# Fitting a minibinder to a pyrophosphokinase surface

The surface this binder covers is a loop running into a helix, where proline, isoleucine and leucine side chains lie among polar and charged neighbors. It belongs to 2-amino-4-hydroxy-6-hydroxymethyldihydropteridine pyrophosphokinase from Oceanispirochaeta.

Target sequence: MNSYLGVGSNLDPKKNIKLALKELINQGFSIQKVSTHYRTEPLKHKENPSYINGIWCLNEYSGSRSSLKDILKNIETKCGRIRTDDPYSSRTLDLDIILHRDYISPDILTREFIFVPLLEIAPNLKLPGLGKLNACAAPSDRQRMQPLSDFTNELRRMIHE

Starting minibinder, 87 residues: GSVPELGEQLFEVSRAVKEADSEAELERLAEAVKRFIPLFARLARDGSASPSERRGFAALLRRAQLLLGITRSNERSARRDREERAQ

The two are predicted to dock like this:
Amino acid sequence: MNSYLGVGSNLDPKKNIKLALKELINQGFSIQKVSTHYRTEPLKHKENPSYINGIWCLNEYSGSRSSLKDILKNIETKCGRIRTDDPYSSRTLDLDIILHRDYISPDILTREFIFVPLLEIAPNLKLPGLGKLNACAAPSDRQRMQPLSDFTNELRRMIHE
Amino acid sequence: GSVPELGEQLFEVSRAVKEADSEAELERLAEAVKRFIPLFARLARDGSASPSERRGFAALLRRAQLLLGITRSNERSARRDREERAQ
Repeated sequence: MNSYLGVGSNLDPKKNIKLALKELINQGFSIQKVSTHYRTEPLKHKENPSYINGIWCLNEYSGSRSSLKDILKNIETKCGRIRTDDPYSSRTLDLDIILHRDYISPDILTREFIFVPLLEIAPNLKLPGLGKLNACAAPSDRQRMQPLSDFTNELRRMIHE
Repeated sequence: GSVPELGEQLFEVSRAVKEADSEAELERLAEAVKRFIPLFARLARDGSASPSERRGFAALLRRAQLLLGITRSNERSARRDREERAQ
């Protein structure tokens, strides 16, 4: 069964997302698909930097959710440490588990920057006990998410070697 | 109250479900969601809400129930994992 990761960054996001993908591959993970990545504007505090968000589909990983979470936290720290020594620097990179084994992120039903790209790469996704995601998730407002086609293609080339 | 007020209340309960981190809090939120079921039934019966308003409220109620199911299932799995590590 495939696992799905939510990816986000608002500090040097193209560079940090590429570093994270490269590190995950170097640790032996097989990345099956990369969604379109989007520039997304903050809904609150418009003075904050915009995010880049996307979804990565991992081929089957047999470890526990806590094991995967520890790996992702390590990558987040490594990328953040490389970019800044400021202890007040917020997250330069967010890697979240969206789906893994029996875990389902509650954000999957409610966050457009999660369910829109997820449905792109898994349009027939069925959630245990919930049915098809596309029947459960709210309609997206595509005008608030700007696709980054060149960056998306760059990431897709990285997973094909 | 009014349909918009009930919808807003149900939306806030759904937000609280997503942020809940204990079985006790999830149980309180499950009870809160249950209180909306008879309110929805009354709105549907007595015609005080438009068809569009009834569909919107039903969608919010279903979403709250789905979020409760997800969050409770995730909490049980996390507890099981902690117990297995302690073995």

All structures here are computed, so every effect on binding is a prediction rather than a measurement.

Binder helix 3 lays L66, L67 and I70 across a patch formed by target I104, P106, L109, T110, L130 and C136, while K18 on binder helix 1 pairs with target D107. Each design is made from, and compared with, the template: the best binder so far.

## Helix 3 and the nonpolar patch

Q: True or false: L66I with I70M changes predicted binding very little.

A: False; it deteriorates sharply. In the template, binder L66 and I70 share target L109 and L130, with I70 also reaching I104 and P106. The mutant cannot be placed reliably. Both replacements remain hydrophobic, which suggests that shape matters here, though neither can be blamed individually.

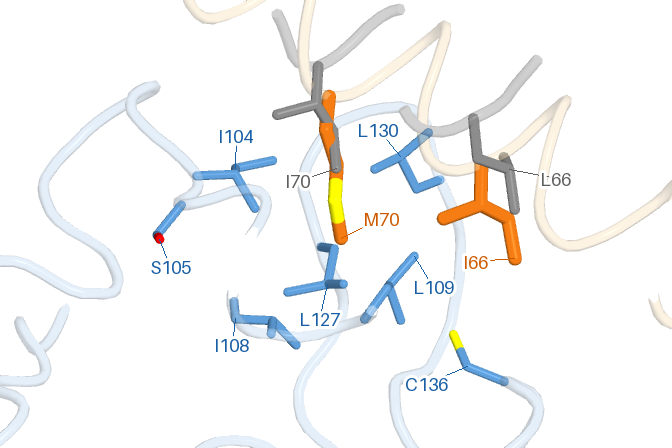
L66I and I70M near target I104, L109, L130 and C136, with old side chains gray, new ones orange and target residues blue. Each close-up shows one of several predicted models, with close polar atoms joined by dashes; some don't hold up in repeat predictions, and the text doesn't count them.

Q: Is N74L with R80F deleterious to predicted binding?

A: Yes, it is. Binder N74 rests against target Y103 and hydrogen-bonds to the I104 backbone, while binder R80 only grazes target D102. No dependable pose emerges, but leucine's side chain cannot make that hydrogen bond, a plausible part of the cost.

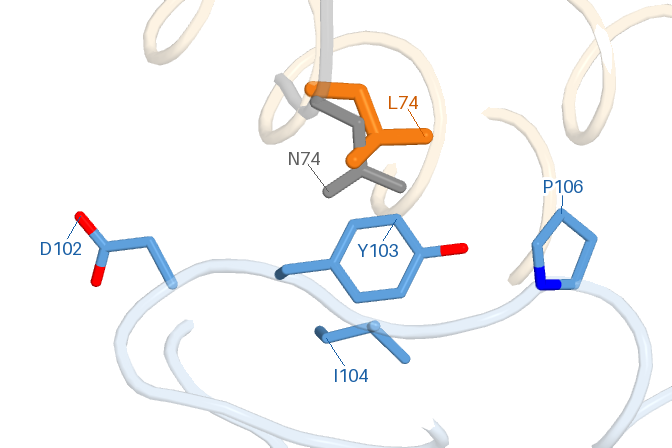
N74L beside target D102, Y103, I104 and P106.

Q: Should we expect L67Y with N74E to leave binding intact, or change it?

A: Change it, much for the worse in the model. Binder L67 sits against target P106, L109 and T110, where tyrosine may be too bulky. Glutamate at binder position 74 removes the amide and could repel target D102. With the mutant's placement uncertain, both explanations remain guesses.

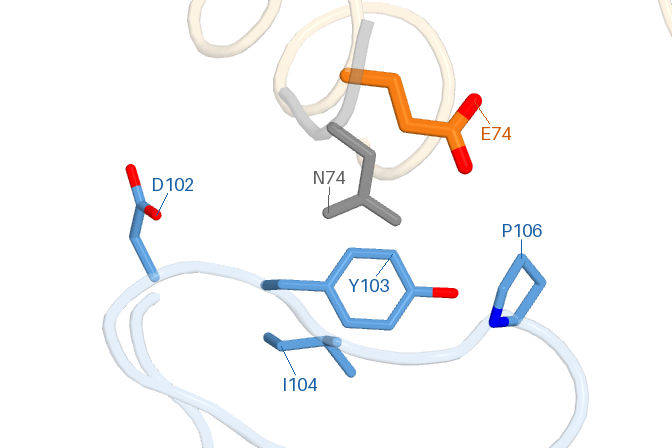
N74E laid onto the template's pose, near target D102, Y103 and I104.

Q: If the binder carries R62H and R63E, does predicted binding get stronger?

A: No, it weakens greatly. Binder R62 has no lasting partner, whereas R63 leans on target T110. The pair makes this stretch of helix more negative, but there is no trustworthy pose to show whether that is the problem.

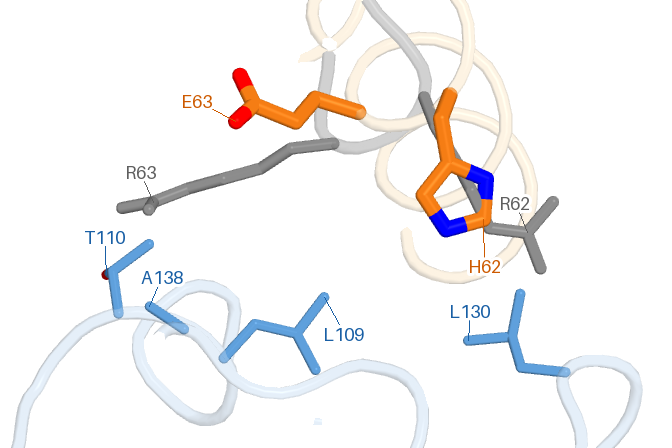
R62H and R63E with target L109, T110, L130 and A138.

Q: True or false: with K18L and L67V, the binder is predicted to bind less well than the template.

A: True, it is. Binder K18 forms a salt bridge with target D107 and a hydrogen bond to T110, and leucine can supply neither. Valine also shortens binder position 67's reach toward the patch. Either could matter, and the new arrangement is unresolved.

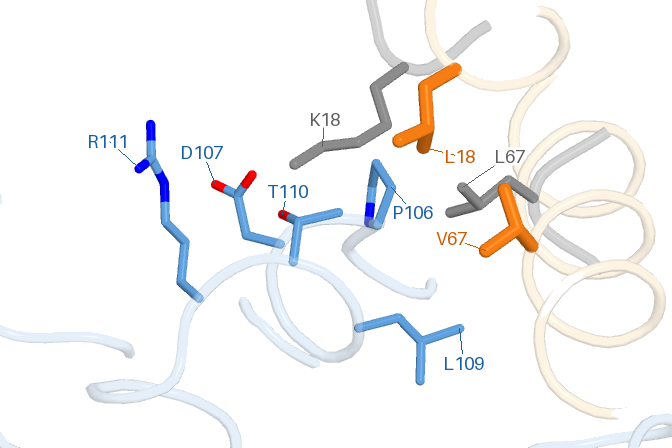
K18L and L67V near target P106, D107, L109 and T110.

## The patch and its polar borders

Q: True or false: R15Q with D81E makes little difference to predicted binding.

A: False; it improves, and both mutations enter the template. Binder position 15 has no persistent contact before or after. Binder D81 has none either, but the longer E81 just brushes target S64, R65 and S66. Extra reach may help, although this design cannot separate the two mutations.

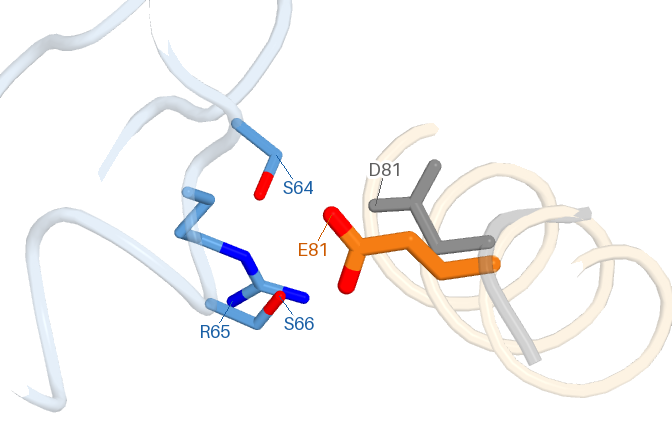
D81E beside target S64, R65 and S66.

Q: Is K18Y with I70N deleterious to modeled binding?

A: Yes, severely. Tyrosine cannot keep binder K18's salt bridge to target D107, and asparagine puts a polar amide where binder I70 meets target I104, P106, L109 and L130. Burying an unpaired amide is generally costly, though no reliable pose confirms that here.

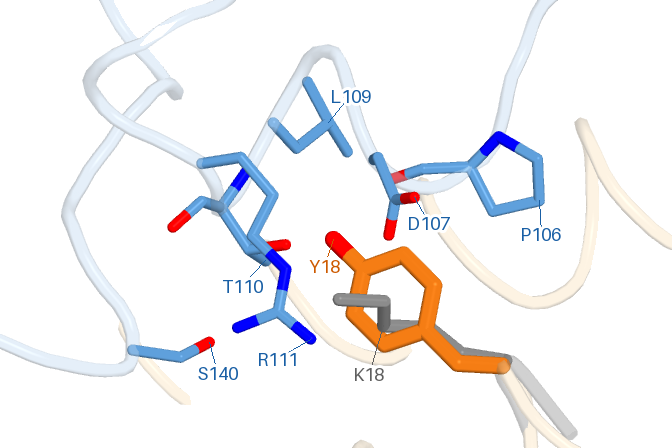
K18Y laid onto the template's pose, near target P106, D107, T110 and R111.

Q: Should we expect K18I with L66V to preserve binding, or change it?

A: Change it, with a predicted loss. Binder I18 still touches target P106 but gives up lysine's bonds to D107 and T110. Binder V66 keeps target L130 and trades C136 for L109. The lost polar bonds are a likely cost, and the smaller valine may add to it.

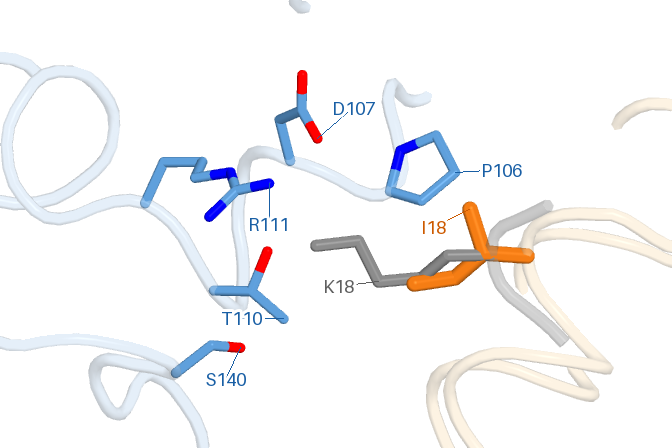
K18I beside target P106, D107, T110 and R111.

Q: If the binder carries L66F alone, does modeled binding strengthen?

A: No, it weakens instead. Binder L66 touches target L130 and C136; phenylalanine keeps L130, leaves C136 and reaches L109 and L127. Meanwhile binder L67 loses target L109. The larger ring seems to find partners at its neighbor's expense.

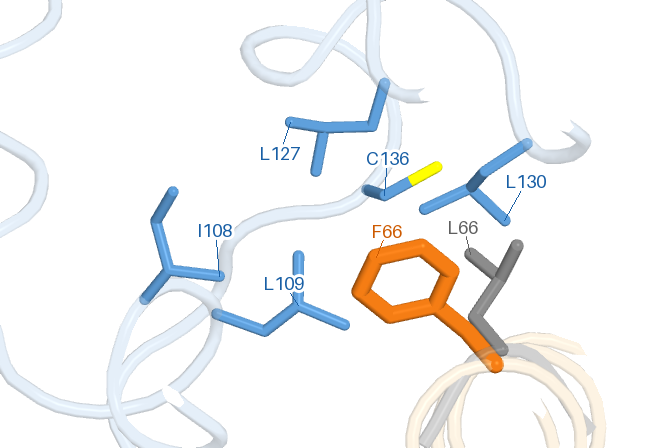
L66F among target L109, L127, L130 and C136.

Q: True or false: with R63E alone, predicted binding falls short of the template's.

A: True, it does. In this template, binder R63 hydrogen-bonds to the backbone of target A138, whereas glutamate settles against T110. Binder L66 switches from target L130 to L109, and binder L67 loses L109. Removing arginine's hydrogen-bond donors may therefore disturb the nearby packing too.

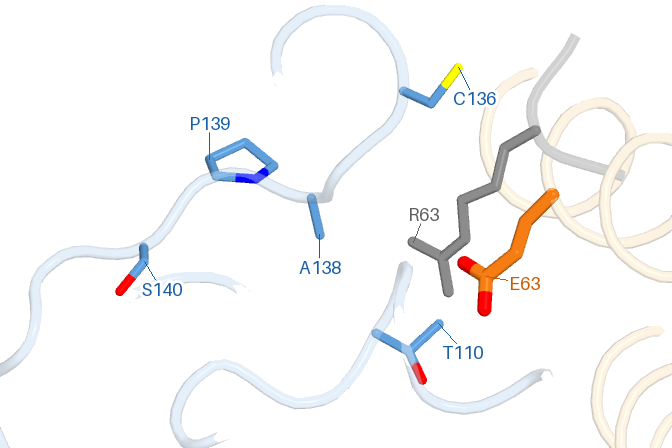
R63E near target T110, C136 and A138.

Q: True or false: E81N hardly alters computed binding.

A: False; it deteriorates. Binder E81's light touch on target S64, R65 and S66 disappears with the shorter, neutral asparagine. This isolates position 81 and suggests that length, negative charge or both are useful near target R65.

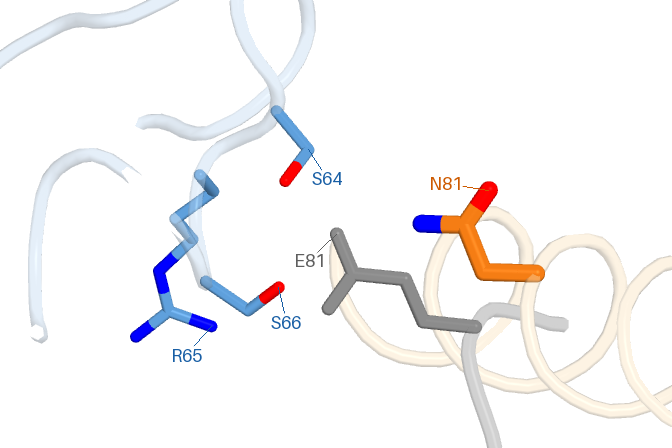
E81N beside target S64, R65 and S66.

## The amino terminus and helix 1

Q: Is S2G deleterious to predicted binding?

A: No; it is highly advantageous, and G2 joins the template. Neither serine nor glycine holds a target contact from this binder loop, yet the pose shifts. Binder F11 gains target T110, V17 gains P106, and L66 gains L109. Binder K18 moves away from the like-charged target R111 while losing its hydrogen bond to T110, and binder S77 loses its own to target D102. Broader helix 1 packing may account for the gain, but the contacts do not explain how glycine brings it about.

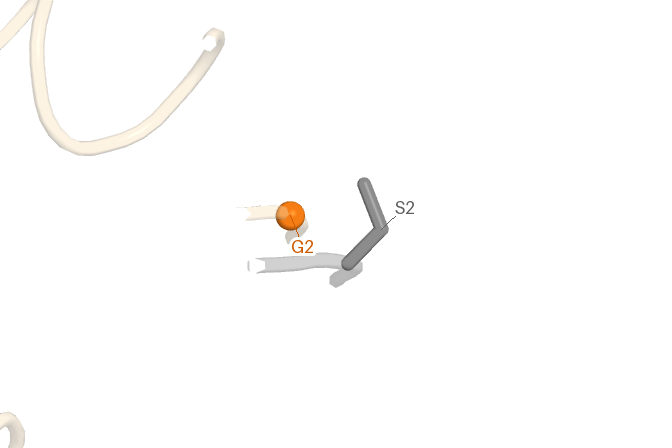
S2G with the old binder laid onto the new pose and no target residue near enough to draw.

Q: Should we expect K18D with L66F to leave binding as it is, or change it?

A: Change it, for the worse in the prediction. Binder D18 retains target P106 but faces D107 with a like charge where lysine makes a salt bridge. Binder F66 adds target A135 to L109 and C136, while binder I70 loses target L130 and binder E81 loses target S64. Repulsion probably hurts, but L66F is also unfavorable alone on the previous template.

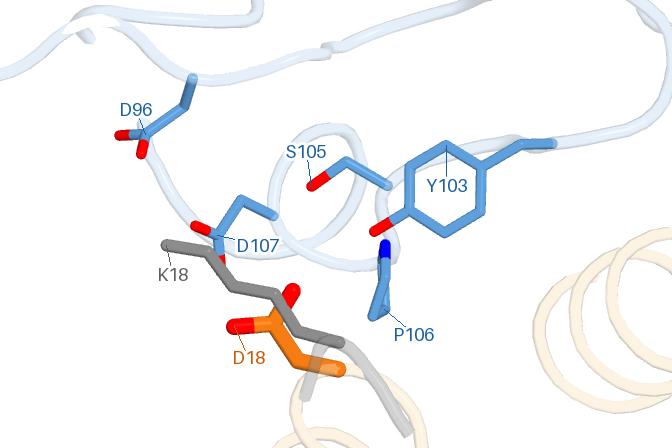
K18D near target Y103, P106 and D107.

Q: If the binder carries F11Y and K18T, is it expected to bind more strongly?

A: No, far more weakly. The pose shifts, and binder position 11 leaves target T110 and R111 for P139 and a hydrogen bond to the S140 backbone. Binder T18 merely skims target P106 and T110, without the salt bridge. Binder V17 and S77 lose target P106 and Y103, respectively. Together, the mutations appear to unseat helix 1.

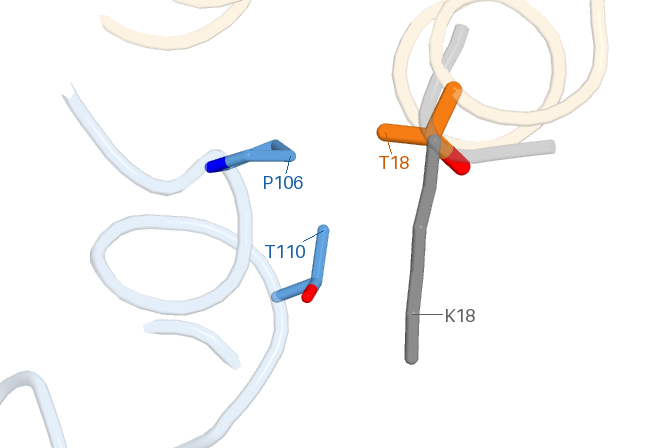
K18T near target P106 and T110, with the old binder laid onto the new pose.

## The target loop and the charged rim

Q: True or false: with N74L alone, modeled binding is poorer than the template's.

A: True, by a wide margin. Leucine preserves the packing against target Y103 but loses the hydrogen bond to the I104 backbone. Farther along, binder S77 leaves target D102 and Y103, and binder E81 leaves target S64. Since the two side chains are similar in size, the amide's bond probably holds this part of helix 3 in place.

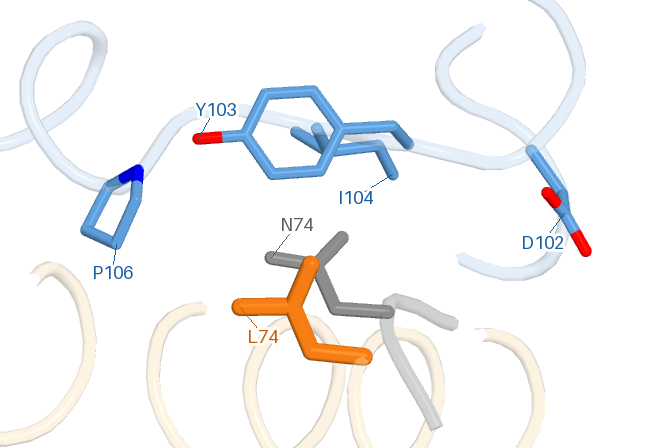
N74L with target D102, Y103, I104 and P106.

Q: True or false: D21T with A49L changes predicted binding very little.

A: True, and the template stays as it is. Threonine loses binder D21's salt bridges to target R65 and K69, and binder E81 loses its hydrogen bond to the R65 backbone. Binder position 49 has no regular partner either way. These rim interactions may be worth little, unless A49L somehow compensates.

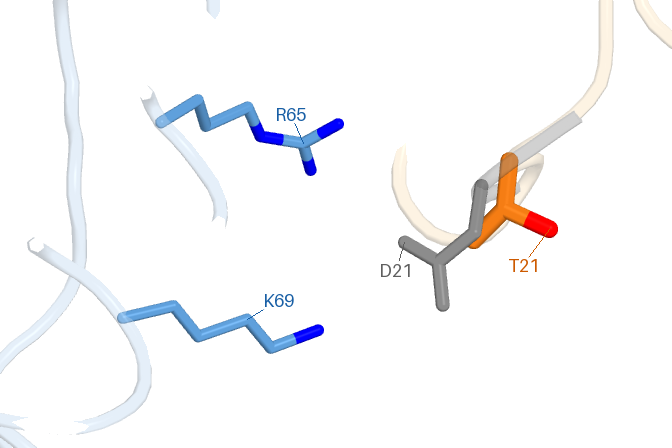
D21T beside target R65 and K69.

## The whole interface

The best design carries S2G, R15Q and D81E. It is predicted to bind far better than the start, with a confidently modeled interface.

Final sequence: GGVPELGEQLFEVSQAVKEADSEAELERLAEAVKRFIPLFARLARDGSASPSERRGFAALLRRAQLLLGITRSNERSARREREERAQ

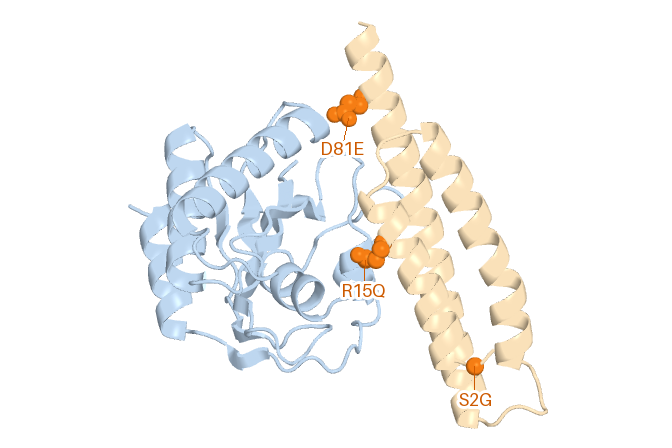
The final complex, with the target pale blue, the binder pale orange and the side chains that differ from the start as orange spheres.

The predictions favor a binder with aliphatic L66, L67 and I70 over the patch around target P106 and L109, flanked by nonpolar F11 and V17. Around that center they favor specific polar partners: binder N74's amide for the target I104 backbone, binder K18's positive charge for target D107, arginine over glutamate at binder position 63, and a long acidic side chain at 81 for target S64 to S66. The case for K18, L67 and I70 rests on contacts and paired mutations only. Glycine is favored over serine at binder position 2, apparently indirectly.

They argue against an aromatic ring at binder position 66, reshaping the aliphatic cluster, placing an acid opposite target D107, and exchanging the polar bonds of binder K18 or N74 for hydrophobic contact alone.